Student: How does an antibody grip a site where nonpolar side chains lie among glutamates and lysines, many of them on loops? The target is adenosylcobinamide kinase from Eubacteriales, and the binder is an Fv.

Target sequence: MILIIGGNSQGKLQFAQEMLQIENEMISDGGTCQLEEAFEKPLLNNLHLLISRLKQQGLDPYSFIEQGIENKPEITIICDELGLGVVPIDREERELQELTGRLLCDLARRAAQVYRVHCSIPVKIKG

Starting design: VH: QVQLVQSGAEVKKPGASVKVSCKAFGYTFTDYLIHWVRQAPGQGLEWVGWILPHDGFTNYAQKFQGRVTMTRDTSISTAYMELSRLRSDDTAVYYCARSDISVHIFNIWGQGTMVTVSS VL: DIQMTQSPSSVSASVGDRVTIACRASESVRKFLNWYQQRPGKAPQLLIRAASRLQSGVPSRFSGSGSGTDFTLTINSLQPEDFATYYCQQWRRTPLTFGGGTKLEIK

The two are predicted to dock like this:
């Protein structure tokens, strides 16, 4: 598994597409894809949105994502690092931010490669 | 120079095992998949499986499940494929090939290893 | 498993000719399709990725097209070095599968 993280709109998707040399058809959007198809393509974008959707549907994001990676261990995953800015006032947003942060730590430990993208500049921090 | 260099030709009897090696040069061995692809004489290409050298995770074609074992030694940047209970229709050239982890495009190939299974 | 069918299995052509090779998948592989060239006694070499993107160093007389189930490789103005066997390969799903090959021979 490859993990790509960074703040919102930092150029993560563009970096992933250039690195993998893949087109939009090869990308699942965590915000809009059918849940059962989230891990079927080589690149899953917006994992943080998928986590939000799973939580809202009463599903366990840890179990769902773990199963997806077991079925496609070679996948590349893009996720926003939530909480790189203003602390949310809303309790549910804070809880989502904390859940996403813990999930990212677990994923980073499992990943073969981890990249952080800041202002369109990628840095390989693992691998 | 990015390249994959394979071990030499092998002649085996039916029922034996063979272990083919694939040594990587000029790149970070643990950052890419190593695939194994075979080609019987006068025939097309057949995918056997892949290994991720980083953690040793493997994916085998169902046809070979139970007979193939893929391993690696990261200290010498070498991948291995072992095929057991050989039969005459396992006679083929066995190639290793590199791809990106998430994108299965074989942009670098080894020179091939001929394995002959005969009585 | 996704079956890949190539046609024709062989073709005879002359230097300067235009040749088209077809590849059909048993189910959609979207654009997860590659083309390889294999010269006698050599390992395959990547020609085209993602159905239509030429690999670096591949002459522009090669082109690929298609998506879904139907794909073509076209070679414009054949050169002597183009006489080889050509394979399509899908990577939408494991097992990764190849077409049966198309042998291009001198007429």
């Amino acid at each position: 598994m490859i993990l790509i993280i960074g703040g919102n709109s930092q150029g993560k998707l563009q970096f992933a597409q250039e690195m993998l040399q893949i087109e939009n058809e090869m990308i699942s959007d965590g915000g809009t894809c059918q849940l059962e198809e989230a891990f079927e393509k080589p690149l899953l974008n917006n994992l943080h949105l998928l986590i939000s959707r799973l939580k809202q549907q009463g599903l366990d994001p840890y179990s769902f994502i773990e199963q997806g990676i077991e079925n496609k261990p070679e996948i590349t995953i893009i996720c926003d690092e939530l909480g790189l800015g203003v602390v949310p006032i809303d309790r549910e947003e804070r809880e989502l931010q904390e859940l996403t942060g813990r999930l990212l730590c677990d994923l980073a430990r499992r990943a073969a490669q981890v990249y952080r993208v800041h202002c369109s500049i990628p840095v390989k921090i693992k691998g | 120079q990015v390249q994959l260099v394979q071990s030499g030709a092998e002649v085996k009897k039916p029922g034996a095992s063979v272990k083919v090696s694939c040594k990587a040069f000029g790149y970070t061995f643990t950052d890419y998949l190593i695939h194994w692809v075979r080609q019987a004489p006068g025939q097309g290409l057949e995918w056997v499986g892949w290994i991720l050298p980083h953690d040793g995770f493997t994916n085998y074609a169902q046809k070979f499940q139970g007979r193939v074992t893929m391993t690696r030694d990261t200290s010498i940047s070498t991948a291995y494929m072992e095929l057991s209970r050989l039969r005459s229709d396992d006679t083929a050239v066995y190639y290793c090939a590199r791809s990106d982890i998430s994108v299965h495009i074989f942009n670098i190939w080894g020179q091939g290893t001929m394995v002959t299974v005969s009585s | 498993d996704i079956q890949m069918t190539q046609s024709p299995s062989s073709v005879s052509a002359s230097v300067g000719d235009r040749v088209t090779i077809a590849c059909r998948a048993s189910e959609s592989v979207r654009k997860f399709l590659n083309w390889y060239q294999q010269r006698p006694g050599k390992a395959p070499q990547l020609l085209i990725r993602a159905a239509s993107r030429l690999q670096s160093g591949v002459p522009s007389r090669f082109s690929g097209s298609g998506s879904g189930t139907d794909f073509t490789l076209t070679i414009n103005s054949l050169q002597p070095e183009d006489f080889a066997t050509y394979y399509c390969q899908q990577w939408r799903r494991t097992p990764l599968t190849f077409g049966g090959g198309t042998k291009l021979e001198i007429k």

Tutor: It has to cover nonpolar surface without stranding polar groups away from water. All structures and binding changes here are computed, not measured. HC and LC mark the binder's heavy and light chains, and residues without either label are the target's. Numbering is sequential along each chain, not by an antibody scheme.

Student: What happens with HC W50H in CDR-H2 together with LC W91Y in CDR-L3?

Tutor: Computed binding goes down sharply, so the start remains the running best. There, LC Trp91 rests against Met26 and Pro42, while HC Trp50 grazes Pro73 and Glu74. The variant has no reliable bound arrangement. Smaller, more polar rings may cover these loops poorly, but neither mutation can be blamed alone.

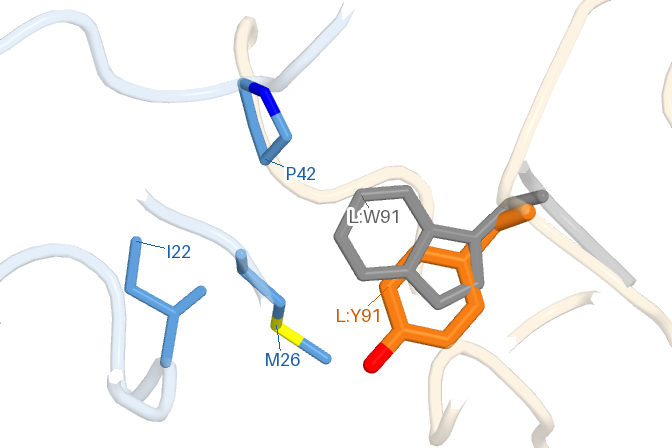
LC W91Y is laid onto the earlier design's pose, with the old side chain gray, the new one orange, and target Ile22, Met26 and Pro42 blue. The close-ups each come from a single predicted structure, whose polar contacts are dashed; a bond that most other predictions lack is treated as absent in the text.

Student: And HC D100H, in CDR-H3?

Tutor: This variant is expected to be a stronger binder and becomes the running best. HC Asp100 has no lasting contact, whereas histidine lies against Leu20. A largely neutral ring plausibly suits a leucine better than a carboxylate does. Elsewhere, LC Arg93 gains a salt bridge to Glu40, and HC Asp31 loses its backbone hydrogen bond to Gln113.

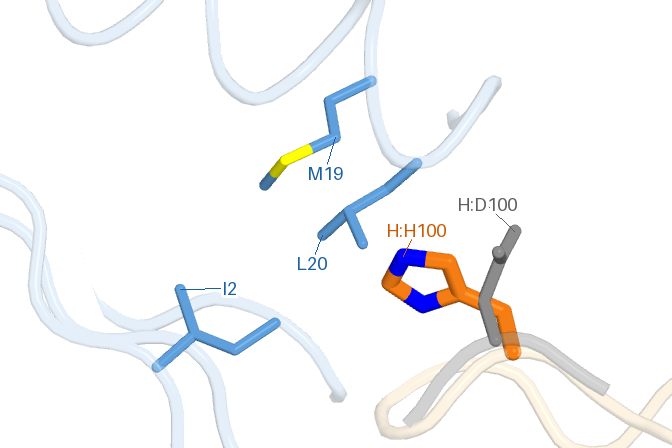
HC D100H is shown with target Ile2, Met19 and Leu20.

Student: What about HC I101K next door?

Tutor: By the model, it is far less likely to bind, so isoleucine stays. HC Ile101 fits against Ile2 and Glu74, and with lysine the antibody cannot be placed with confidence. A nearby glutamate might seem to invite a positive charge, but burying that charge beside Ile2 probably costs too much.

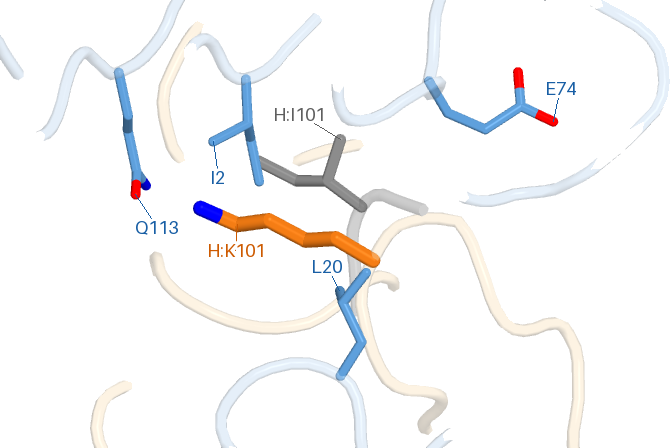
HC I101K appears with target Ile2, Leu20, Glu74 and Gln113.

Student: How does LC F32S in CDR-L1 fare?

Tutor: It is computed to be unfavorable and is dropped. LC Phe32 covers Met26 and Pro42, while serine only brushes Met26, probably leaving that nonpolar patch exposed. The HC Asp31 backbone bond to Gln113 returns, but the bridge from LC Arg93 to Glu40 goes.

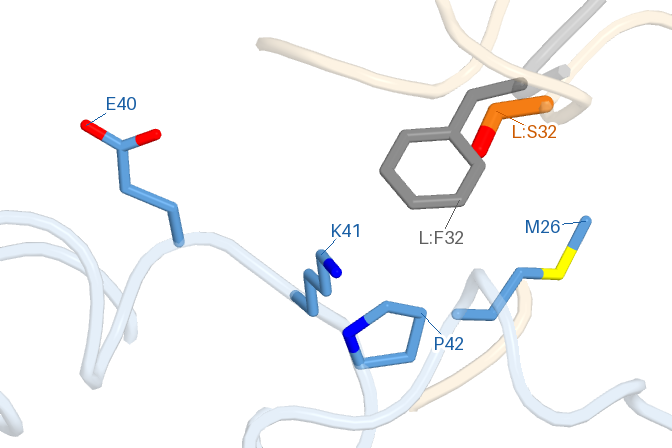
LC F32S is drawn with target Met26, Glu40, Lys41 and Pro42.

Student: Suppose LC K31E in CDR-L1 comes with LC A50F in CDR-L2.

Tutor: The pair is expected to hurt greatly, and neither is kept. In the running best, LC Lys31 leans on Glu25 and forms a salt bridge with it, while LC Ala50 just reaches Met26. No dependable complex emerges for the variant. Glutamate could repel Glu25, and phenylalanine could be too bulky, but their effects cannot be separated.

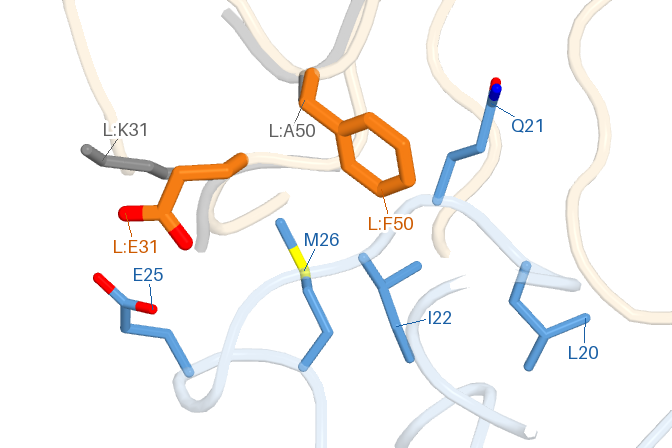
LC K31E and LC A50F are shown with target Leu20, Gln21, Ile22, Glu25 and Met26.

Student: What does HC S102I do in CDR-H3?

Tutor: It gives what is expected to be a much weaker binder, so serine stays. HC Ser102 sits against Leu20 and hydrogen-bonds to Thr76 and the backbone of Glu74. Isoleucine removes the hydroxyl and adds branched bulk, either of which might explain why the variant has no convincing placement.

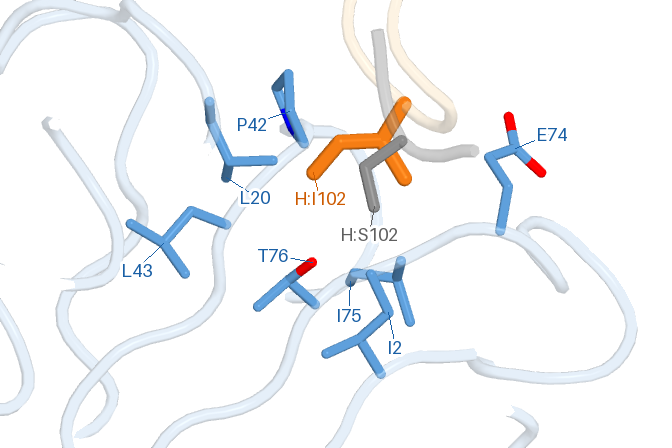
HC S102I appears among target Ile2, Leu20, Pro42, Leu43, Glu74, Ile75 and Thr76.

Student: And HC F57I, in CDR-H2?

Tutor: Computed binding goes up, making this the running best. Both side chains lie against Pro73, and HC Val103 loses its contact with Leu20, so the contacts do not explain the gain.

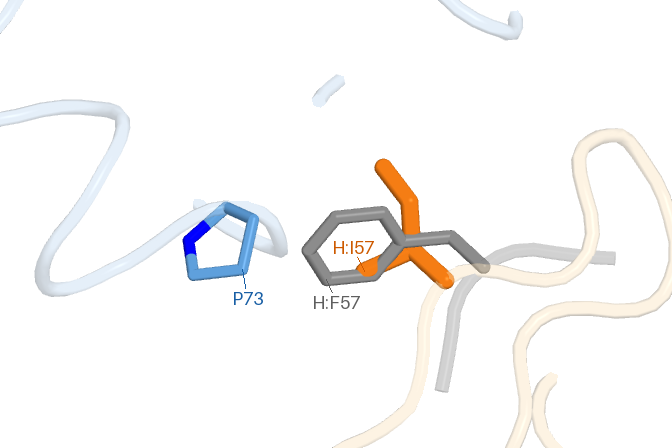
HC F57I is shown beside target Pro73.

Student: What about LC F32W with the framework mutation LC R49S?

Tutor: Together they are computed to be unfavorable, and the running best stands. LC Trp32 keeps the phenylalanine's contacts with Met26 and Pro42 and adds Lys41, which LC Arg30 stops touching. LC Arg49 lies along Gln21 and hydrogen-bonds to the backbones of Leu20 and Gln21, whereas serine holds no stable contact. That loss may outweigh anything the larger ring offers, though neither mutation is isolated.

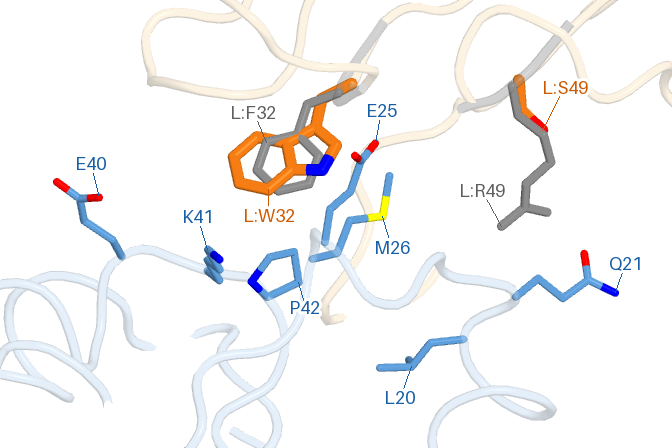
LC F32W and LC R49S are drawn with target Leu20, Gln21, Glu25, Met26, Glu40, Lys41 and Pro42.

Student: How does HC L52Y in CDR-H2 compare?

Tutor: Computed binding goes down steeply, and leucine is retained. HC Leu52 only skims Ala112, while tyrosine presses against it and hydrogen-bonds to Gln113. HC His100 and HC Val103 also pick up contact with Leu20. However, the hydrogen bonds from HC Asp31 to Gln113 and HC His104 to Glu74 disappear, along with the LC Arg93 bridge to Glu40. The ring may disturb the wider polar network, although the contacts do not clearly account for so large a drop.

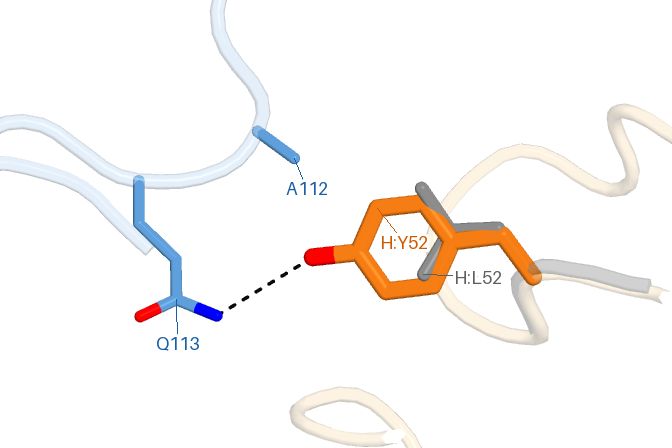
HC L52Y appears with target Ala112 and Gln113.

Student: And HC L52G combined with LC R49F?

Tutor: The model makes this variant less likely to bind, so it is set aside. HC Gly52 gives up leucine's light touch on Ala112. LC Phe49 still meets Gln21 but cannot make arginine's hydrogen bonds to the target backbone, and LC Arg53 loses a salt bridge to Glu23. Both variants replacing LC Arg49 fare worse, suggesting that its bonds matter, but each carries a second mutation.

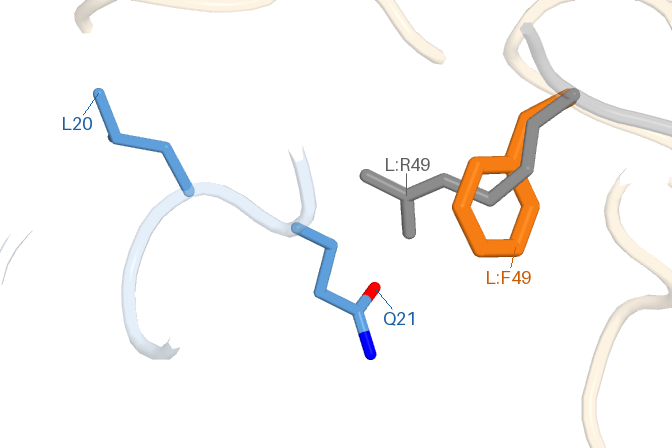
LC R49F is shown with target Leu20 and Gln21.

Student: What happens with LC A50I?

Tutor: It is expected to help, and it joins the running best. Where alanine scarcely reaches Met26, isoleucine nestles against both Ile22 and Met26, apparently filling a nonpolar gap. LC Lys31 gains a salt bridge to Glu23, and LC Arg53 a hydrogen bond to the Gln21 backbone. Meanwhile, LC Arg30 leaves Lys41, and LC Arg49 loses its bond to the Leu20 backbone.

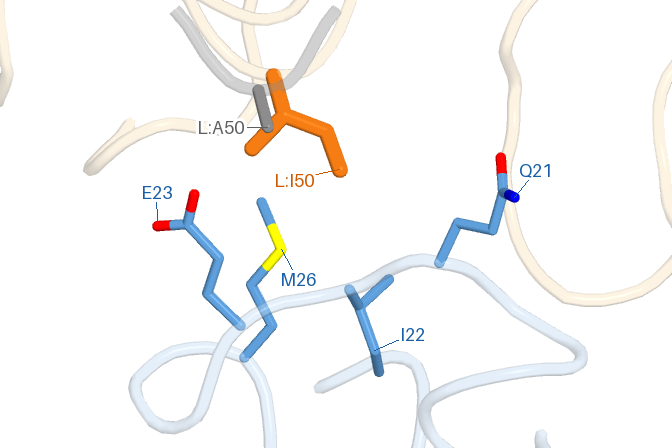
LC A50I is drawn with target Gln21, Ile22, Glu23 and Met26.

Student: What about HC H54Y in CDR-H2 plus LC R92W in CDR-L3?

Tutor: That combination is computed to be favorable, and both carry forward. HC Tyr54 rests on Ala112, as histidine does. LC Arg92 hardly meets Glu40, whereas tryptophan lies against Lys41, whose long carbon chain can suit an aromatic face. LC Arg53 loses its bond to the Gln21 backbone. The new packing may contribute, but the credit belongs to the pair.

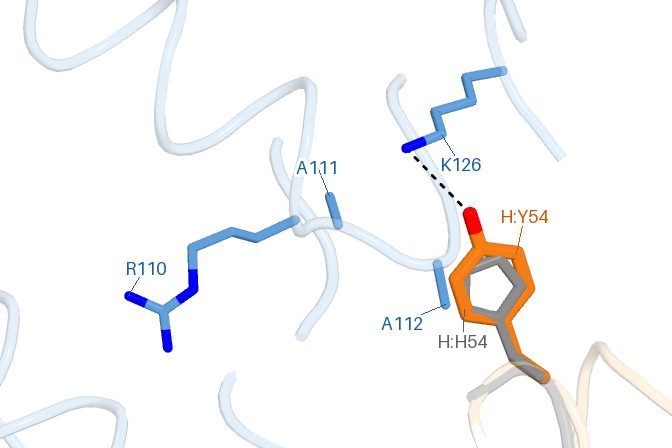
HC H54Y appears with target Arg110, Ala111, Ala112 and Lys126.

Student: How does LC I50L fare?

Tutor: Computed binding is essentially unchanged, and isoleucine stays. Leucine keeps the contact with Met26 but not Ile22, and LC Lys31 loses its bridge to Glu25. This suggests that covering Met26 with a medium-sized aliphatic group matters more than reaching Ile22.

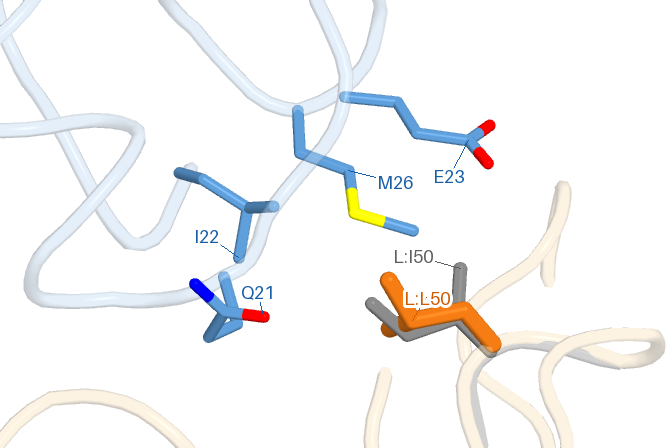
LC I50L is shown with target Gln21, Ile22, Glu23 and Met26.

Student: And HC Y54D with LC I50A?

Tutor: A weaker binder is expected, so neither is adopted. HC Asp54 maintains tyrosine's contact with Ala112, but LC Ala50 loses Ile22 and only grazes Met26. The LC Lys31 bridge to Glu23 goes, while HC Val103 regains Leu20. Undoing the favorable LC A50I probably contributes, and the aspartate's share is unknown.

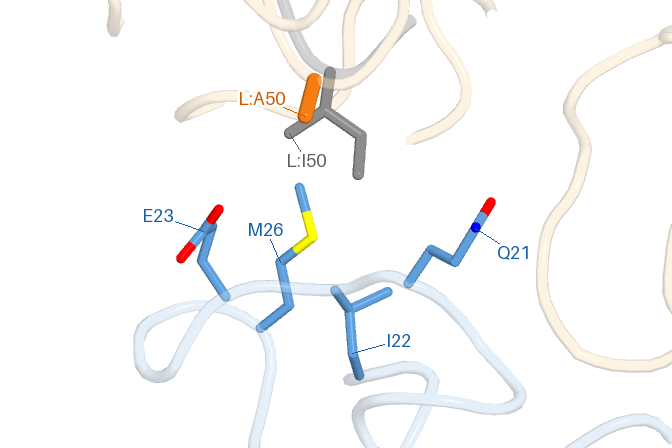
LC I50A is drawn with target Gln21, Ile22, Glu23 and Met26.

Student: Which design comes out best overall?

Tutor: The one carrying HC H54Y, HC F57I, HC D100H, LC A50I and LC R92W. It is expected to be a much stronger binder than the start, and its interface is predicted with confidence.

Its sequence is: VH: QVQLVQSGAEVKKPGASVKVSCKAFGYTFTDYLIHWVRQAPGQGLEWVGWILPYDGITNYAQKFQGRVTMTRDTSISTAYMELSRLRSDDTAVYYCARSHISVHIFNIWGQGTMVTVSS VL: DIQMTQSPSSVSASVGDRVTIACRASESVRKFLNWYQQRPGKAPQLLIRIASRLQSGVPSRFSGSGSGTDFTLTINSLQPEDFATYYCQQWWRTPLTFGGGTKLEIK

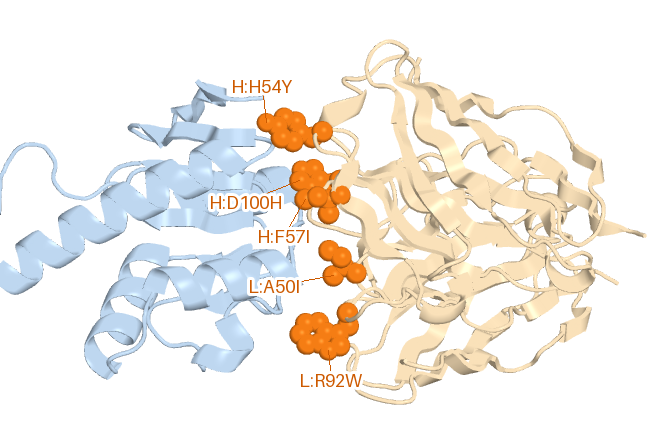
The whole final complex shows the target in pale blue and the binder in pale orange, with side chains that differ from the start as orange spheres.

Student: So what does this target want from a binder?

Tutor: The predictions favor nonpolar cover framed by well-placed polar partners. Around Ile22, Met26 and Pro42, that means aromatic LC Phe32 and LC Trp91, with isoleucine or leucine at LC position 50. In CDR-H3, they favor HC His100 against Leu20, hydrophobic HC Ile101 against Ile2, and the small hydroxyl side chain of HC Ser102 bonding to Glu74 and Thr76. Isoleucine is preferred to phenylalanine at HC position 57, for unclear reasons.

With less direct support, they favor aromatic HC Trp50 on Pro73 and Glu74, HC Tyr54 on Ala112, and LC Trp92 on Lys41, plus hydrogen bonds from LC Arg49 to Gln21. The best model also pairs LC Lys31, LC Arg53 and LC Arg93 with target glutamates, and HC Asp31 with Lys124.

The predictions argue against lysine at HC 101, nonpolar bulk at HC 102, tyrosine at HC 52 and a small polar residue at LC 32. From paired mutations, they also caution against shrinking HC Trp50 and LC Trp91, replacing LC Arg49, or setting an acid opposite Glu25.